Biochemist: The target is precorrin-3B synthase from Actinomycetes.

Target sequence: MPDAARTRRDRCPGVLRPWSADDGLLVRLRLVGGRLPADSLLALTNVSEEYGTGRVHVTGRANLQLRGLPGDRGNLLPEVRRALEETGLLPSPTHELVRNIMVSPCTGQQATGGGRADLRPLASQLDTMLCSVPRRAELPGRFLFVLDDGRGDLLDRSCDLGLVALDERLAQLRLGEDWGPVLPLDEAPAALLRFADEFLDRRGQGPTAPWHVAELTEPLAEPSPPDTRLPRPSPPLPYGPVPGGGFHMRITDRGLGRDAVEDLTGRASDAGHGELVVTPWRGALVPGEAR

Starting minibinder sequence: HPELLRLIDRDMDRFYRRRYGNHDPEEITREFRRVSRNLIREVDRRVRGVDREILDAAREQVEDHREYADDDYPIVKALLRRLAR

Here is the predicted structure of the unmutated complex.
Amino acid sequence: MPDAARTRRDRCPGVLRPWSADDGLLVRLRLVGGRLPADSLLALTNVSEEYGTGRVHVTGRANLQLRGLPGDRGNLLPEVRRALEETGLLPSPTHELVRNIMVSPCTGQQATGGGRADLRPLASQLDTMLCSVPRRAELPGRFLFVLDDGRGDLLDRSCDLGLVALDERLAQLRLGEDWGPVLPLDEAPAALLRFADEFLDRRGQGPTAPWHVAELTEPLAEPSPPDTRLPRPSPPLPYGPVPGGGFHMRITDRGLGRDAVEDLTGRASDAGHGELVVTPWRGALVPGEAR
Amino acid sequence: HPELLRLIDRDMDRFYRRRYGNHDPEEITREFRRVSRNLIREVDRRVRGVDREILDAAREQVEDHREYADDDYPIVKALLRRLAR
């Protein structure tokens, strides 16, 4: 009998560690900055229609979730796991539970305004570096990176580690509830992961080990004053048309069915790129600008 | 415990339906905690010899939420239903 209930380790579900709900198995698929190919969302919809509820849900961390999946002894059937792997949404099975990277959804989309740096390459680099070190799979599944591209739309989100771009070259780090150093954006992924490794050192082992940076008895670094260039917080991206030809589709508690997914896919194709961004506001964004 | 299972389903499903119209993460988290704490209390009170480890896991799941409460709704519901069987 698994005894995970005796530990403070979180129980965030993944493909290799599904959660047994009353309607079947539940999995989450982590997206870096909420970003995915539209074809992957369509493939995931096919998996859900064949094996689950037929719906694709989104989370407040801008991840995807399927329910009602068949299993044996708490694990997905092999054919379901293979189908999920074939979507391309499980690039690192060993690190799937810790790939929690939230990014300003409109980053890199010039027509939307407000962004100061395109964080897409940085987020990809952070994910690659996170997944390249086996020990980093020991981060709690609740551990969250939050990357604000300077527009301020994620300033009010709690994080464990993160940054806010000050301009196209510099960012100020977030270290839990504190501000960290200002440094070049191209150095930020390494610095963030150095702090993640320090968190792992300080959290220790065992059932009561901290899940979040804010639970540490001492800060990860001497707090810095907030930089005067930091933006003010900005509200969530409204649903509907987005400047530059994008579209932010609202997603309800029923999730996405095939018709909605085909609408998103068609819009992404018409925009010339085939990409989608799941937002932390219960939505799916079709960017207007090709990348 | 059929009556307790019905209470858990009713209250959690009501919370889930109401949250989709609310995009304020702090408000969603407060409501999730309120509903979940009440259900945890009901399970603790009604289930003789309740599995303390599972009950404590449900508490930890609920109390460690800031603006992500609705992400863990299915997990907390499943833990509570497991206790009420």

Structural biologist: Every structure here, and every gain, loss or lack of change, is computed rather than measured.

Biochemist: What do the binder mutations Tyr68Ala and Pro74Gln do in the first step?

Structural biologist: Predicted affinity is lower, so the starting design remains the current lead. Its loop residue Tyr68 rests against target Arg61, Met102 and Leu144, and Pro74 in helix 4 against target Leu26. The variant has no reliable placement. Lost nonpolar packing may explain that, but I cannot separate the two mutations.

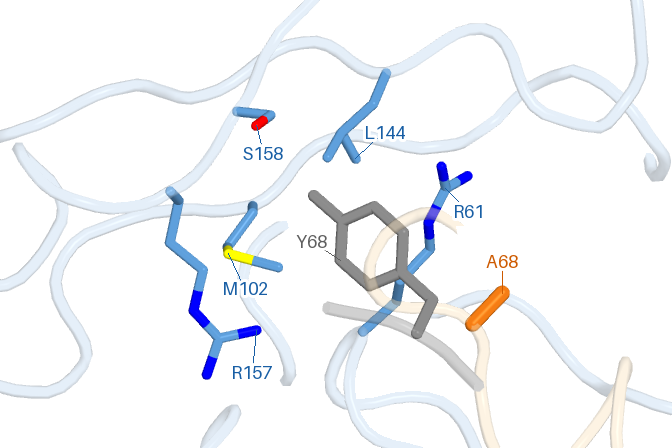
Tyr68Ala is shown with the old side chain gray, the new one orange, and target residues including Arg61, Met102 and Leu144 blue. These views use one predicted model apiece and draw its polar contacts as dashes; some don't hold up in repeat predictions, and the text doesn't count them.

Biochemist: What about Asp70Gln with Ala78Thr, both in helix 4?

Structural biologist: The modelled interaction gets much stronger, and both carry forward. Gln70 replaces a salt bridge to target Arg282 with a hydrogen bond and packing. Ala78 only grazes target Trp19, whereas threonine, with its hydroxyl and methyl, hydrogen-bonds to it and packs against it. Binder Arg82 also gains a hydrogen bond to the target's Ser20 backbone. Either mutation could drive the gain.

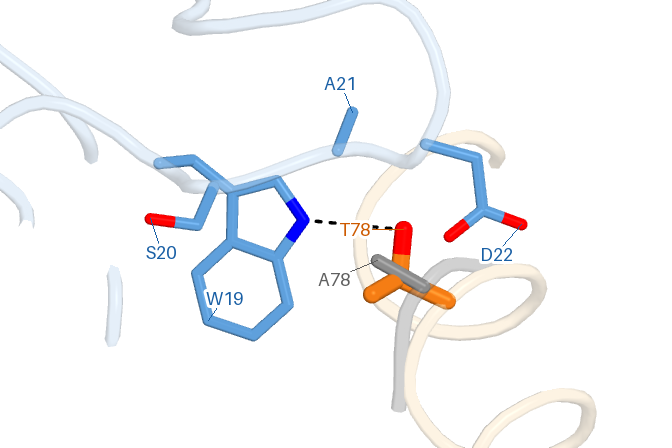
Ala78Thr is shown beside target Trp19, Ser20, Ala21 and Asp22.

Biochemist: How do Tyr16Leu and Tyr68Phe fare?

Structural biologist: They rank far worse than the current lead. In helix 1, Tyr16 lies against target Asp253, while leucine finds no lasting partner. Phe68 leaves the tyrosine's site at target Gly60, Arg61, Met102 and Leu144 for Arg142. The hydroxyl may help position that ring, though the loss at binder position 16 could matter as much.

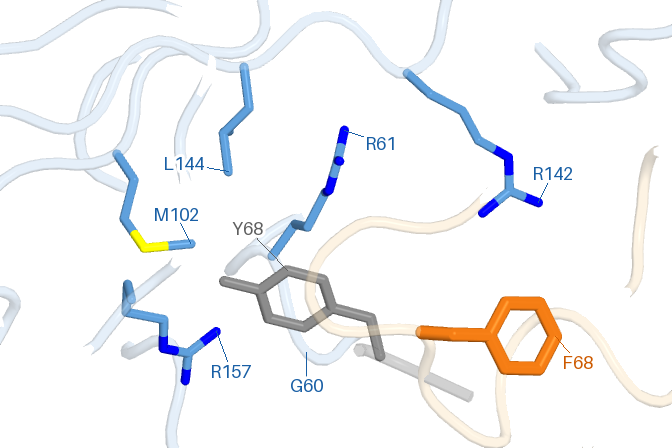
Tyr68Phe is shown near target Arg61, Met102, Arg142 and Leu144.

Biochemist: And Pro25Glu with Arg66Tyr?

Structural biologist: The pair is predicted to destabilize the complex and is dropped. Both original residues only skim the target. Glu25, in helix 2, gains a salt bridge to target Arg282. Loop residue Tyr66 packs against target Ser158, Cys159 and His212, and hydrogen-bonds to Asp160 and the Cys159 backbone. These added contacts do not explain the decline.

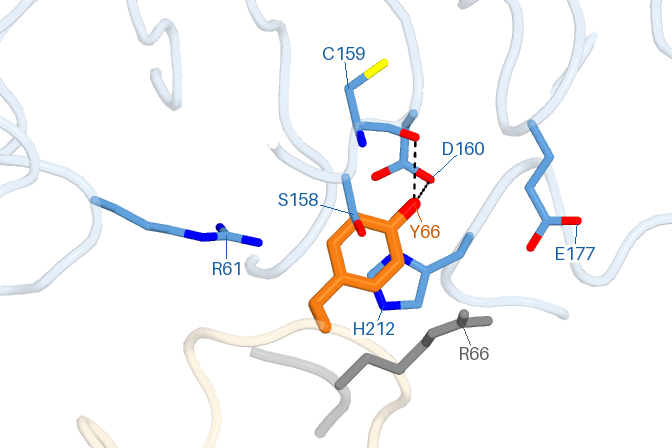
Arg66Tyr is shown with target Ser158, Cys159, Asp160 and His212.

Biochemist: What happens with Tyr68Trp and Asp71Ser?

Structural biologist: Predicted affinity is much lower, and no dependable arrangement emerges. In the current lead, Asp71 of helix 4 forms a salt bridge with target Arg282 and hydrogen-bonds to the target's Gly60 backbone. Serine lacks that charge, and tryptophan may be too bulky for binder Tyr68's site.

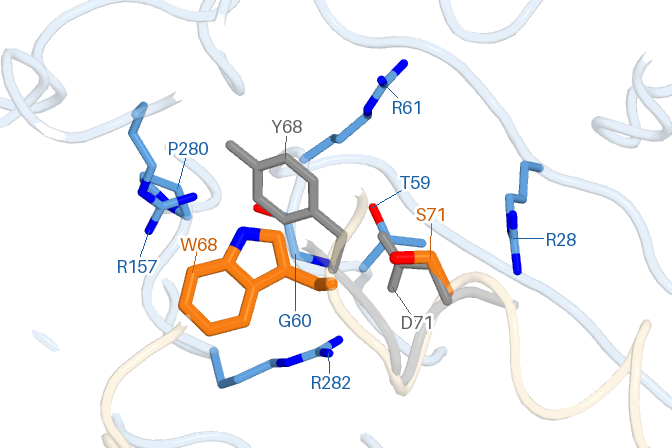
Asp71Ser and Tyr68Trp are overlaid on the earlier pose near target Arg28, Gly60, Arg61 and Arg282.

Biochemist: The next step combines Glu67Lys and Asp72Lys. What follows?

Structural biologist: The modelled interaction gets far weaker, with the binder's position uncertain. Loop residue Glu67 hydrogen-bonds to target Ser158 in the current lead, and Asp72 in helix 4 pairs with target Arg142. Reversing both charges probably creates repulsion against this arginine-rich surface.

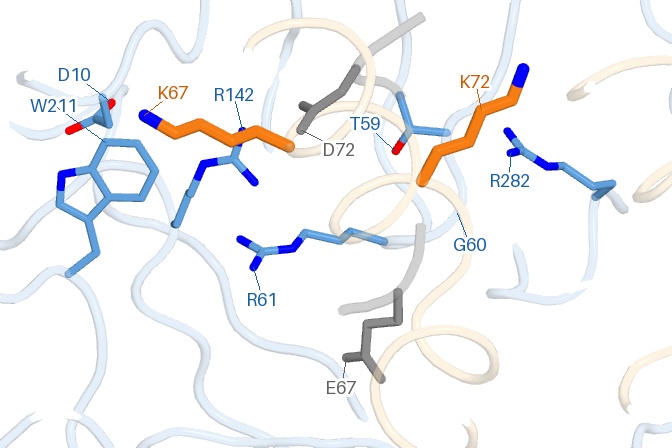
Glu67Lys and Asp72Lys are overlaid on the earlier pose near target Arg61, Arg142 and Arg282.

Biochemist: And Asp64Ser with Asp72Tyr?

Structural biologist: This variant ranks far worse and cannot be placed with confidence. Asp64, in helix 3, and Asp72 both form salt bridges to target Arg142 in the current lead. Neutral replacements cannot do that, which plausibly outweighs any relief from repulsion between binder Asp64 and target Glu215.

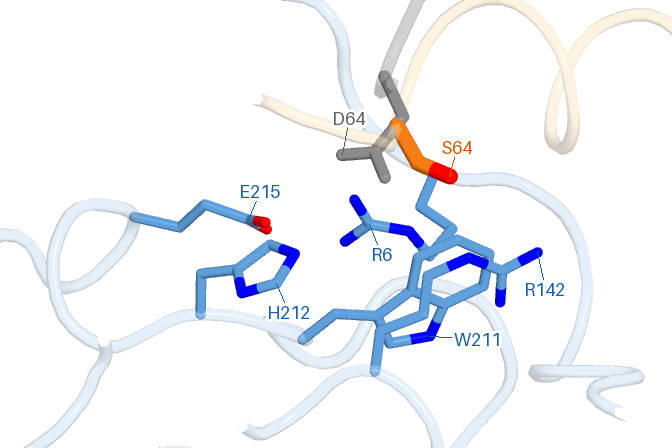
Asp64Ser is shown near target Arg142, Trp211, His212 and Glu215.

Biochemist: What does Arg82Met do alone?

Structural biologist: It is predicted to destabilize the complex greatly, so the current lead stands. Methionine cannot donate the hydrogen bond that Arg82 makes to the target's Ser20 backbone, and it finds no steady substitute. That bond may secure this end of helix 4. Farther away, binder Tyr20 and His23 lose packing, suggesting a wider shift.

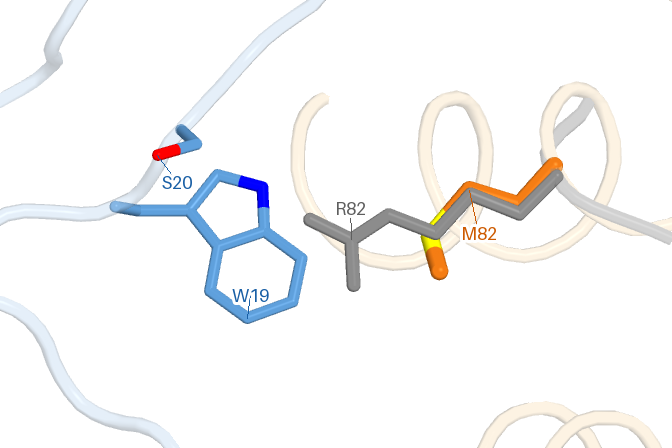
Arg82Met is shown beside target Trp19 and Ser20.

Biochemist: And Pro25Tyr alone?

Structural biologist: Predicted affinity is higher, and the mutation joins the current lead. Proline hardly reaches target Arg157, while tyrosine lies against it and hydrogen-bonds to it. An aromatic ring with a polar tip suits arginine, which probably explains the gain. Binder Arg66 also picks up packing against target His212.

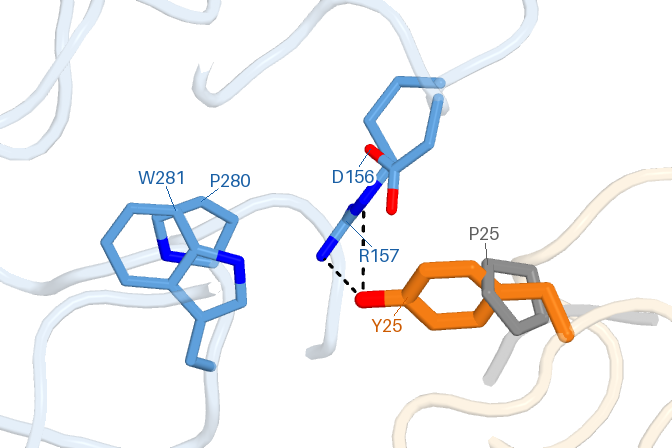
Pro25Tyr is shown with target Asp156, Arg157, Pro280 and Trp281.

Biochemist: How does Tyr25Gln with Arg66Gln compare?

Structural biologist: It ranks far worse, so neither mutation stays. Binder position 25 loses its hold on target Arg157, and position 66 its packing against target His212. The glutamines make only glancing contacts. This fits a useful ring at position 25, though Arg66Gln may contribute.

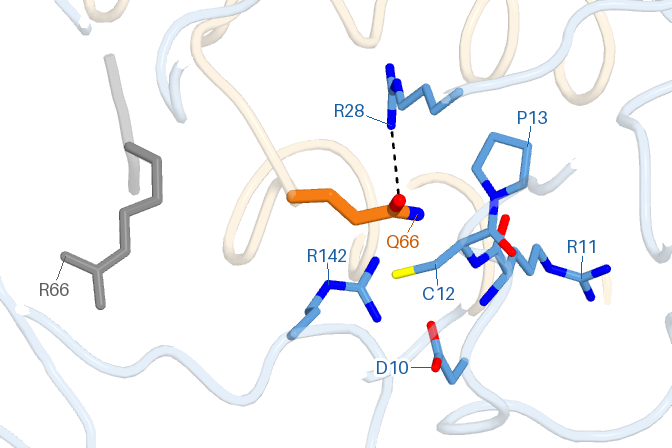
Arg66Gln is shown with the old binder overlaid on the new pose, near target Arg11, Pro13, Arg28 and Arg142.

Biochemist: What comes of Ala69Asp and Pro74Trp?

Structural biologist: Together they are predicted to stabilize the complex, and both enter the current lead. Loop residue Ala69 has no stable partner, but aspartate forms a salt bridge with target Arg28 and packs against Arg142. Trp74 keeps proline's contact with target Leu26 and extends to target Arg67. Charge pairing and the broader ring may both help.

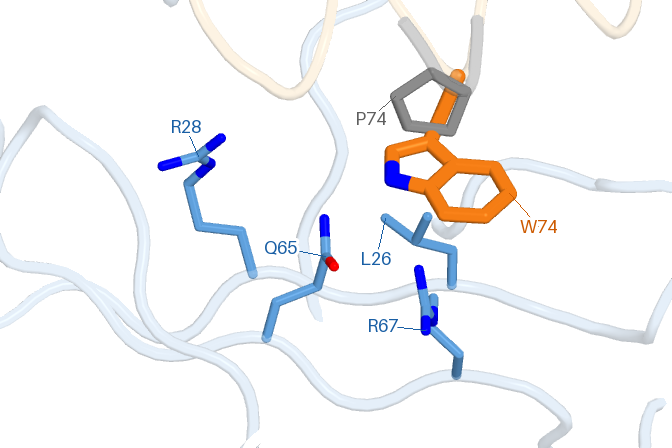
Pro74Trp is shown with target Leu26, Arg28, Gln65 and Arg67.

Biochemist: What about Tyr20Arg with Leu79Ile?

Structural biologist: The modelled interaction gets much weaker, leaving no trustworthy pose. In the current lead, Tyr20 of helix 1 hydrogen-bonds to the backbone of target Val58 and Thr252 and packs against Thr252, Asp253 and Arg282. Arginine there might repel target Arg282. Isoleucine's different branching could also disturb the fit that Leu79, in helix 4, has against target Trp19.

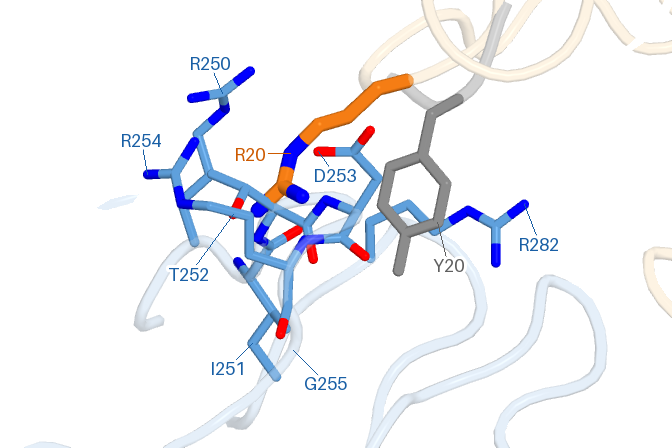
Tyr20Arg is overlaid on the earlier pose near target Thr252, Asp253 and Arg282.

Biochemist: And Tyr20Glu with Ile75Phe?

Structural biologist: Predicted affinity is far lower, again without a clear placement. Ile75 in helix 4 sits against target Arg11 and Trp19, where phenylalanine may be crowded. Both charges at binder position 20 fare poorly, which suggests that tyrosine's ring and hydroxyl matter, but each comes with another mutation.

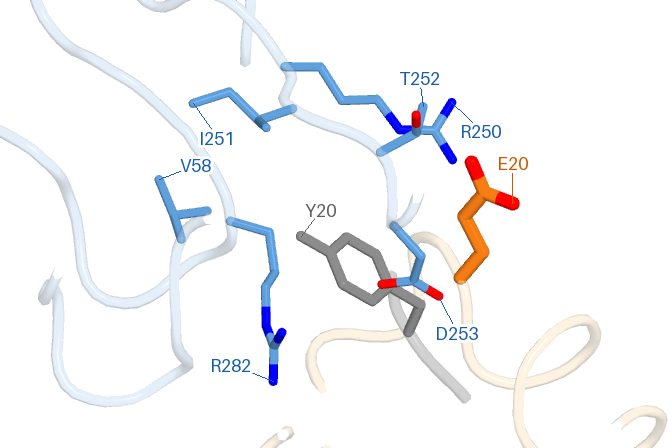
Tyr20Glu is shown near target Val58, Thr252, Asp253 and Arg282.

Biochemist: What does Glu67Thr do?

Structural biologist: The ranking is essentially unchanged, and the current lead keeps glutamate. Threonine gives up a salt bridge to target Arg157 and hydrogen bonds to target Arg142 and Ser158. New hydrogen bonds, from binder Gln61 to target Arg11 and from the binder's Asp64 backbone to target Arg8, may compensate.

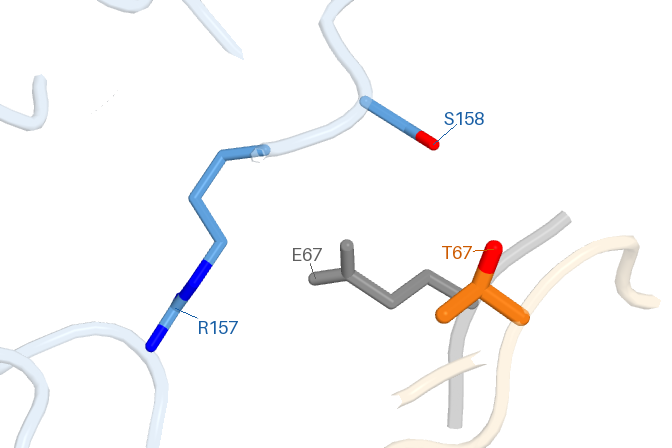
Glu67Thr is shown beside target Arg157 and Ser158.

Biochemist: And Ala57Arg with Gln61Asn, in helix 3?

Structural biologist: They rank far worse and are not kept. Both original residues merely brush the target. Arg57 does little more, while Asn61 gains a hydrogen bond to target Arg142. The cost may be indirect, since binder Glu60 loses packing against target Arg8, and binder Arg66 and Glu67 lose hydrogen bonds to target Ser158 and Arg142, respectively.

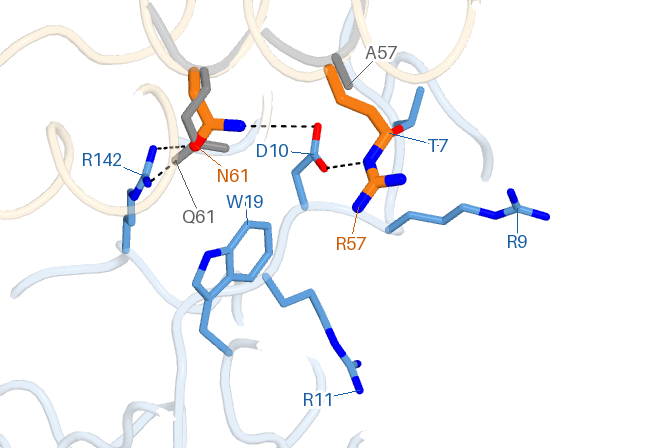
Gln61Asn and Ala57Arg are shown near target Arg11, Trp19 and Arg142.

Biochemist: Which design ranks best overall?

Structural biologist: The one carrying Pro25Tyr, Ala69Asp, Asp70Gln, Pro74Trp and Ala78Thr. It ranks far better than the start, and its interface is confidently predicted.

Its sequence is: HPELLRLIDRDMDRFYRRRYGNHDYEEITREFRRVSRNLIREVDRRVRGVDREILDAAREQVEDHREYDQDDYWIVKTLLRRLAR

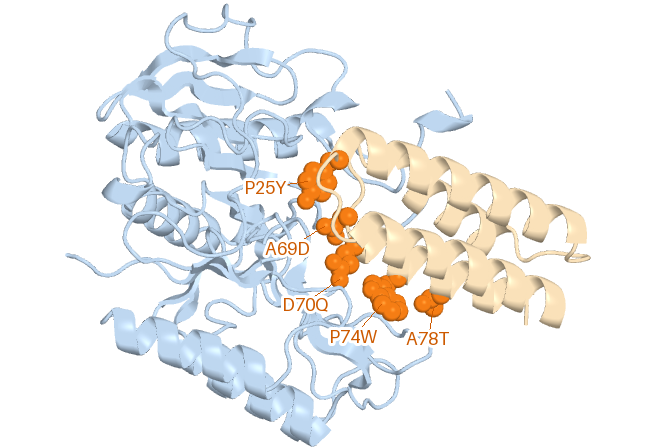
The final complex is shown with the target pale blue, the binder pale orange, and side chains that differ from the start as orange spheres.

Biochemist: So what does this target want from a binder?

Structural biologist: The predictions favor acidic residues facing its arginines: binder Asp69 and Asp71 at target Arg28, Asp72 at Arg142, and Asp64 at Arg6. They also favor aromatics, with binder Tyr20 against target Thr252 and Arg282, Tyr25 against Arg157, and Trp74 against Leu26 and Arg67. Along helix 4, neutral Gln70 suits target Arg282, modestly sized Ile75, Thr78 and Leu79 surround target Trp19, and Arg82 donates a hydrogen bond to the target's Ser20 backbone.

Support is clearest for binder Tyr25 and Arg82, where single mutations isolate the effect, while position 67 tolerates threonine. Paired mutations argue less directly against lysines at binder positions 67 and 72, charge at position 20, and stripping the aspartates at 64, 71 and 72. They also discourage replacing Tyr68, although it is not among the best design's steady contacts. Extra contacts alone do not guarantee higher predicted affinity.